# Nanobody substitutions against UPF0102 protein SAMN05421783_113124

The target is the bacterial UPF0102 protein SAMN05421783_113124.

Target sequence: MSGDAHRPSSGTTDQAVGPRGVGDAKERLAEDYLKRRHLQPIVRNHRCRFGEIDLVMRDGATLVFVEVRYRRSERFGTAAETVDRRKQQRLTAAASHYLQAHPTVLPCRFDVVAVSGEDRIEWIKNAFSVET

Starting nanobody, numbered sequentially along the chain: EVQLLESGGGEVQPGGSLRLSCAASGFTISSVNMSWYRQAPGKQREWVSVIFGDGDTEYAESVKGRFTISRDNAKNTLYLQMSSLRAEDTAVYYCAKPTWKRVPGGHRFFIYWGQGTLVTVKP

All structures and binding changes here are computed predictions, not measurements.

## The CDR3 loop and its neighbors

The first mutant changes binder phenylalanine 52 to leucine, tryptophan 100 to glutamine and proline 104 to lysine. Predicted binding is severely impaired. In the parent sequence, meaning the best design so far, Trp100 lies against target Thr92, Ala95, Leu99, Cys108, Phe110 and Val130. Polar glutamine probably suits this largely hydrophobic patch poorly, but the mutant cannot be placed reliably, and no substitution is tested alone.

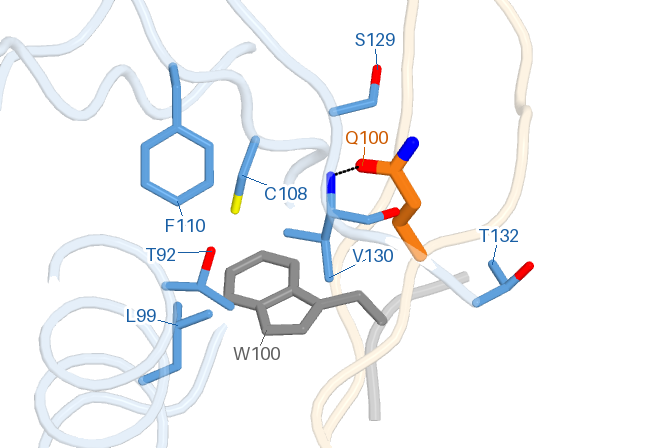
Tryptophan 100 to glutamine near target Thr92, Leu99 and Phe110, with the old side chain gray, the new one orange and target residues blue. These views use one predicted model apiece and draw its polar contacts as dashes; the discussion ignores those that don't recur across predictions.

Glycine 106 to tryptophan with isoleucine 111 to leucine computes as strongly negative for binding. Binder Gly106 originally grazes target Pro107 and Cys108, while Ile111 rests on target Gln100. The loop may lack room for tryptophan or need glycine's flexibility, though there is no dependable mutant structure to check.

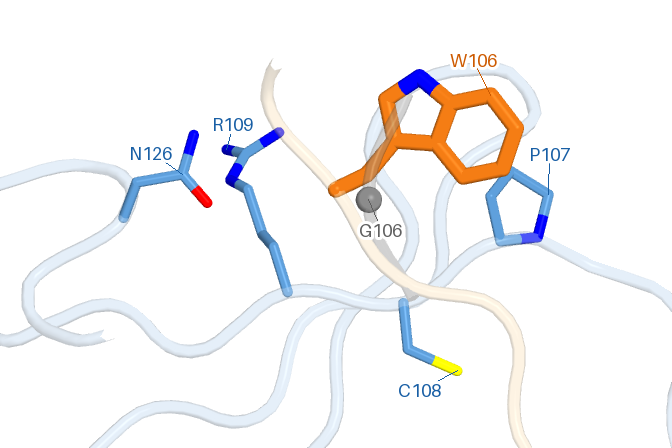
Glycine 106 to tryptophan beside target Pro107, Cys108, Arg109 and Asn126.

As I read the prediction, histidine 107 to phenylalanine is a large gain for binding. The backbone hydrogen bond to target strand residue Cys108 survives. The new ring gives up a hydrogen bond to target Val130 but extends its packing from Ser129 and Val130 to Glu131, suggesting that nonpolar coverage matters more here. This becomes the parent sequence.

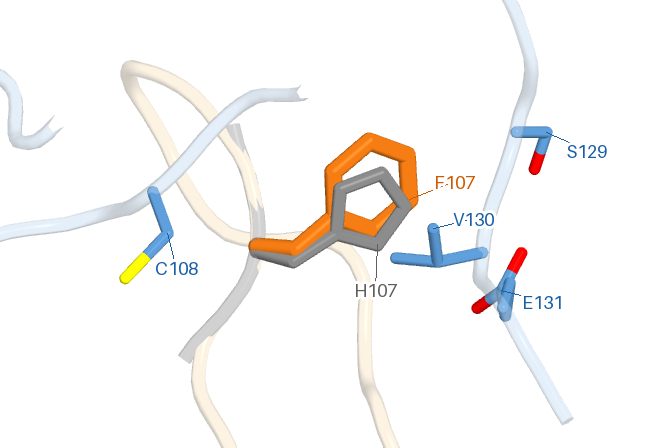
Histidine 107 to phenylalanine with target Cys108, Ser129, Val130 and Glu131.

The modeled complex suggests that phenylalanine 107 to methionine, arginine 108 to glutamate and isoleucine 111 to tyrosine together loosen binding. Met107 keeps the backbone bond but loses the ring's packing, and Glu108 drops arginine's hydrogen bond to the backbone of target Val105. Tyr111 still touches target Gln100, although binder Tyr37 loses its hydrogen bond there. Any of these losses could contribute.

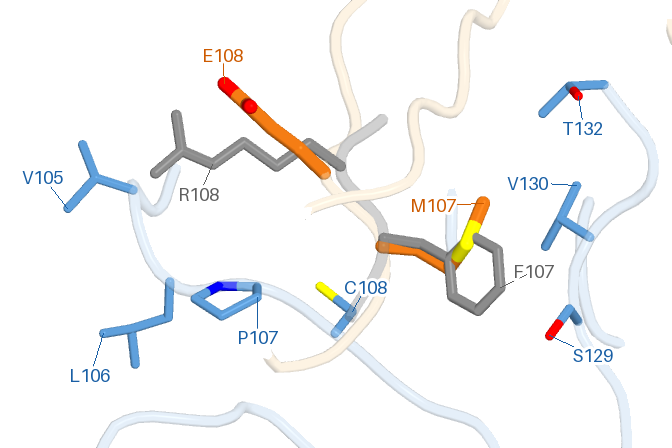
Phenylalanine 107 to methionine and arginine 108 to glutamate near target Val105, Cys108 and Val130.

With aspartate 54 to tryptophan, tryptophan 100 to proline and valine 103 to leucine, modeling suggests the binder loses much of its affinity. No convincing complex emerges. In the parent sequence, Asp54 forms a salt bridge with target Arg86, and the Trp100 backbone bonds to target Thr132. Proline has neither a large ring nor a backbone NH, so it plausibly costs both packing and hydrogen bonding.

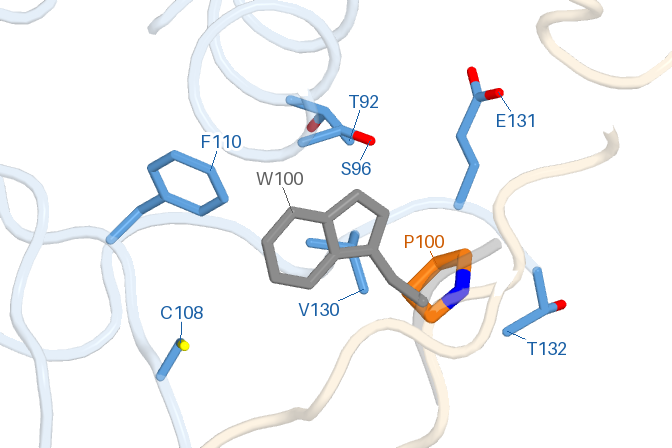
Tryptophan 100 to proline among target Thr92, Ser96, Phe110 and Thr132.

Under threonine 99 to valine and tryptophan 100 to phenylalanine, predicted binding is sharply impaired. The binder shifts, and Val99 loses threonine's faint contact with target Thr132. Of tryptophan's partners on the target, Phe100 retains only Thr92 and Val130, and it lacks a ring NH to donate to Ser96. The parent sequence still carries only the Phe107 substitution.

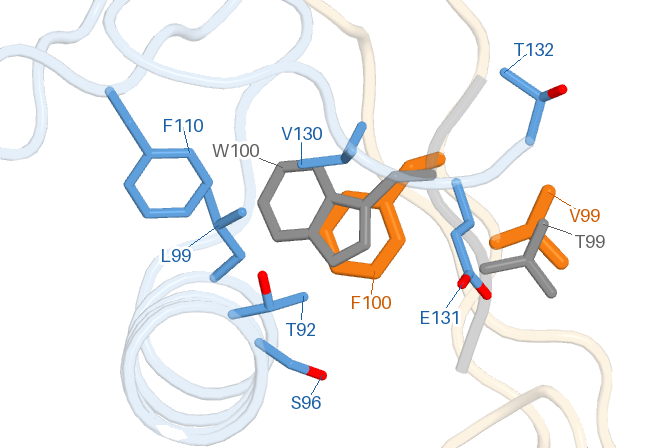
Tryptophan 100 to phenylalanine and threonine 99 to valine near target Thr92, Ser96, Val130 and Thr132.

Proline 98 to tryptophan with tryptophan 100 to phenylalanine computes as positive for binding. Where Pro98 only brushes target Thr132, Trp98 reaches target Phe50 and helix residues Ala93 and Ser96. Phe100 now covers target Thr92, Ala95, Leu99, Cys108 and Val130. The smaller ring evidently works in some contexts, perhaps helped here by the added aromatic surface nearby. Both substitutions carry forward.

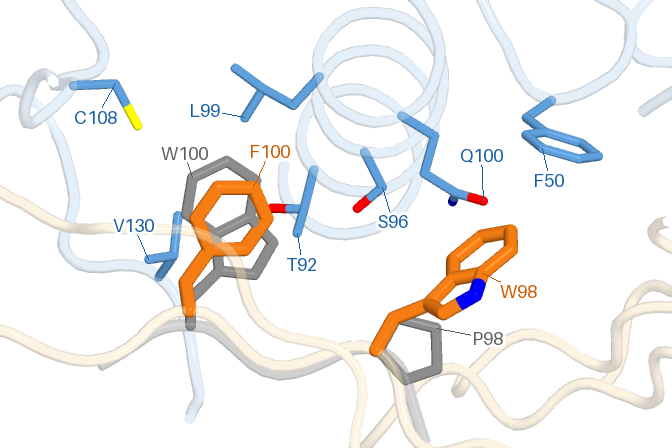
Proline 98 to tryptophan and tryptophan 100 to phenylalanine with target Phe50, Thr92, Ser96 and Leu99.

Going by the model, tryptophan 98 to proline, phenylalanine 107 to tyrosine and isoleucine 111 to valine add up to a non-event for binding. The Trp98 packing disappears, but Tyr107 hydrogen-bonds to the backbone of target Val130, Val111 still meets target Gln100, and binder Phe100 picks up target Phe110. Gains may offset losses, so Trp98 does not look indispensable. The parent sequence stays.

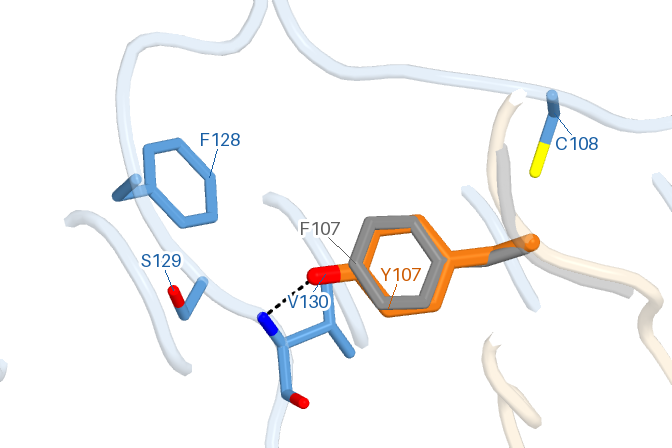
Phenylalanine 107 to tyrosine beside target Cys108, Phe128, Ser129 and Val130.

The modeled complex suggests that lysine 101 to isoleucine with phenylalanine 107 to tryptophan leaves binding about unchanged. Neither residue at binder position 101 engages the target consistently. Trp107 keeps the backbone bond and lies against target Cys108, Ser129, Val130 and Glu131. A larger aromatic apparently fits without clear benefit, and neither substitution is kept.

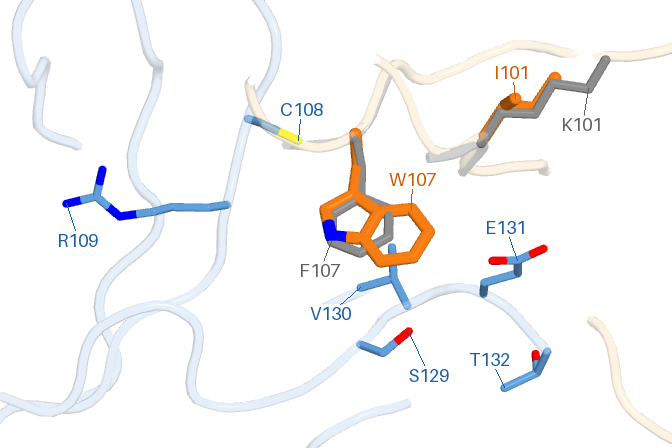
Phenylalanine 107 to tryptophan and lysine 101 to isoleucine near target Cys108, Ser129, Val130 and Glu131.

## The CDR2 side

With tyrosine 59 to aspartate, modeling suggests the binder loses affinity. Its backbone hydrogen bond to target Arg49 persists, so local contacts do not explain the result. The effect may be indirect, since binder Phe100 loses contact with target Leu99 and Cys108 while Phe107 rearranges its packing.

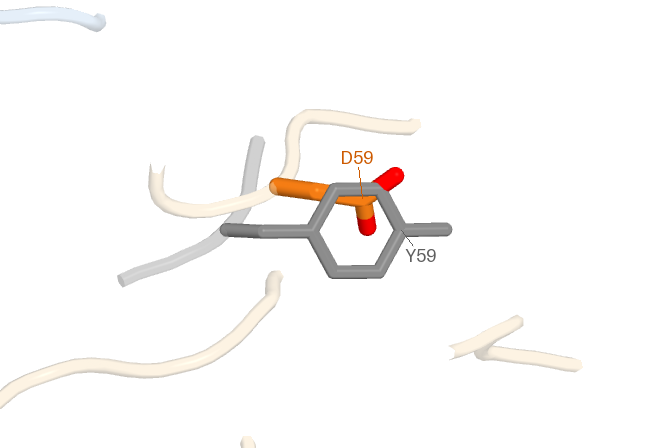
Tyrosine 59 to aspartate, with no target residue near enough to draw.

Under aspartate 54 to tyrosine and glycine 105 to threonine, predicted binding is heavily impaired. Tyr54 loses aspartate's salt bridge to target Arg86 and its backbone bond to Gln89, while Thr105 only skims the target. The binder shifts, also separating its Asp56 from target Arg90. Removing an acid beside these arginines is a plausible cause, as is restricting a loop glycine.

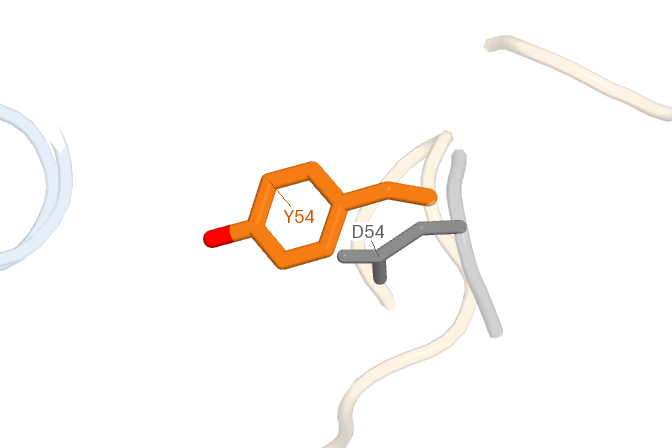
Aspartate 54 to tyrosine, with the old binder overlaid on the new pose and no target residue near enough to draw.

I read glycine 53 to serine with threonine 99 to valine as a predicted loss for binding. Before and after, these positions only graze target Gln89 and Thr132, respectively, which explains little. Binder Phe100 again lets go of target Leu99 and Cys108, hinting at altered loop positioning. None of these CDR2 mutants replaces the parent sequence.

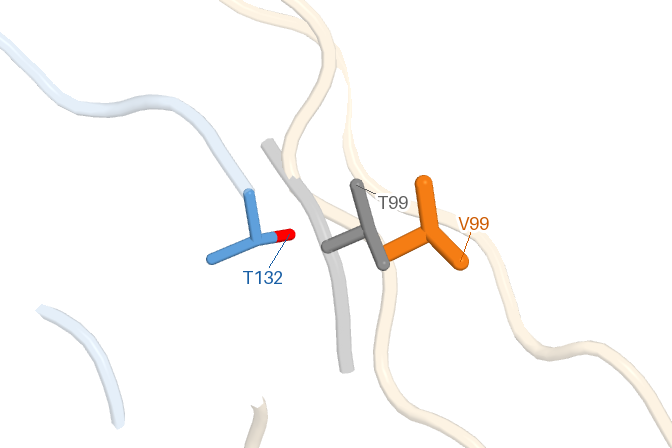
Threonine 99 to valine beside target Thr132.

## The target helix and C-terminal tail

The modeled complex suggests that asparagine 33 to phenylalanine, phenylalanine 52 to leucine and phenylalanine 109 to histidine together tighten binding. Asn33 in CDR1 hardly reaches the target helix, whereas Phe33 lies across Gln89, Thr92 and Ala93. Leu52 moves from target Phe50 and Ala93 to Gln89. His109 gives up target Gln100 but stays against Ser96 and Leu99, adding a hydrogen bond to Ser96.

Broader helix coverage and a polar partner for serine could both help, although their contributions cannot be separated. All three substitutions enter the parent sequence.

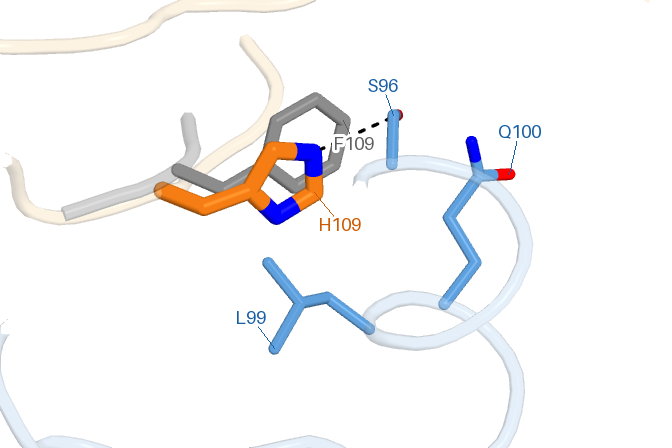
Phenylalanine 109 to histidine with target Ser96, Leu99 and Gln100.

With lysine 97 to threonine, tryptophan 98 to tyrosine and isoleucine 111 to aspartate, modeling suggests a steep fall in affinity. Lys97 has little contact to lose, but Trp98 spans target Phe50, Ala93, Ser96 and Gln100, whereas Tyr98 scarcely reaches the surface. Asp111 also loses isoleucine's hold on target Gln100. A smaller ring and a charge in place of a hydrophobic side chain probably leave the helix poorly covered.

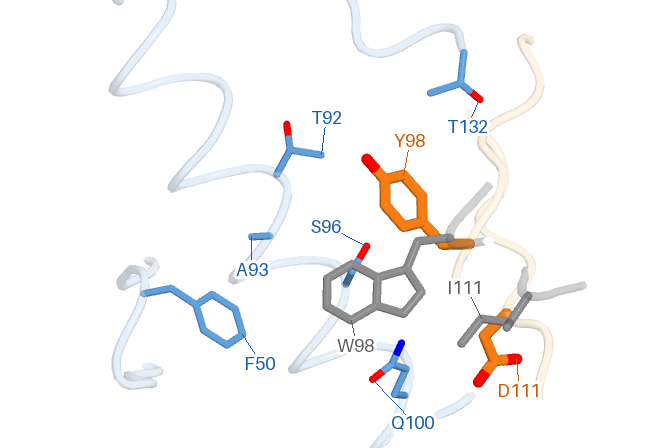
Tryptophan 98 to tyrosine and isoleucine 111 to aspartate near target Phe50, Ala93, Ser96 and Gln100.

Under arginine 102 to serine, predicted binding is preserved. The shorter side chain loses a hydrogen bond to target Ser129, so that bond to the tail probably contributes little. The parent sequence keeps arginine.

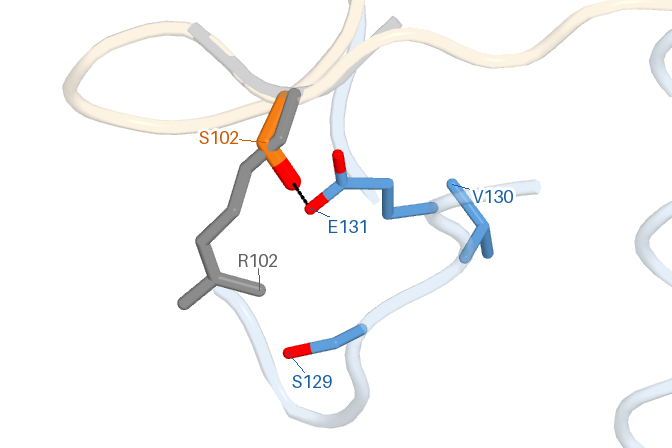
Arginine 102 to serine near target Ser129, Val130 and Glu131.

## The whole interface

The best design carries Phe33, Leu52, Trp98, Phe100, Phe107 and His109, and is predicted to bind far better than the starting nanobody.

Final sequence: EVQLLESGGGEVQPGGSLRLSCAASGFTISSVFMSWYRQAPGKQREWVSVILGDGDTEYAESVKGRFTISRDNAKNTLYLQMSSLRAEDTAVYYCAKWTFKRVPGGFRHFIYWGQGTLVTVKP

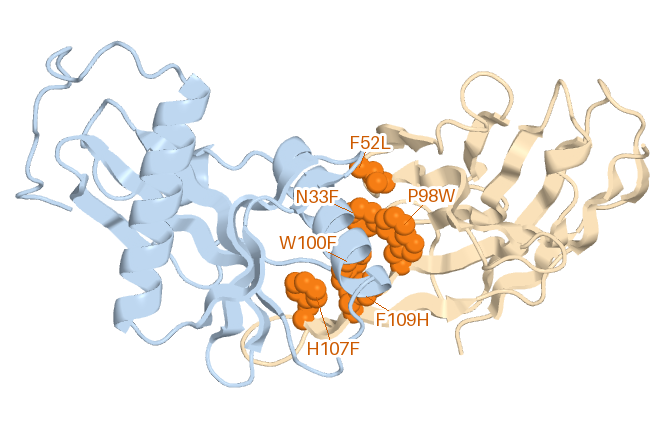
The final complex, with the target pale blue, the binder pale orange and side chains that differ from the start as orange spheres.

The predictions favor an aromatic at binder position 107, whose backbone pairs with target Cys108 while its ring covers Val130. Phenylalanine is the only gain demonstrated alone, and tyrosine and tryptophan appear tolerated in combinations. Along the target helix, the favored arrangement is aromatics at binder positions 33, 98 and 100, leucine at 52, histidine at 109 facing target Ser96, and a branched hydrophobic residue at 111 against target Gln100. Support for these comes from combined substitutions.

The predictions also favor keeping binder Tyr59 and the CDR2 acids Asp54 and Asp56 near the target's arginines. They argue against aspartate at 59 and, less certainly because other substitutions accompany them, against glutamine or proline at 100, valine at 99, methionine at 107, acids at 108 or 111, and replacing glycines 53, 105 or 106.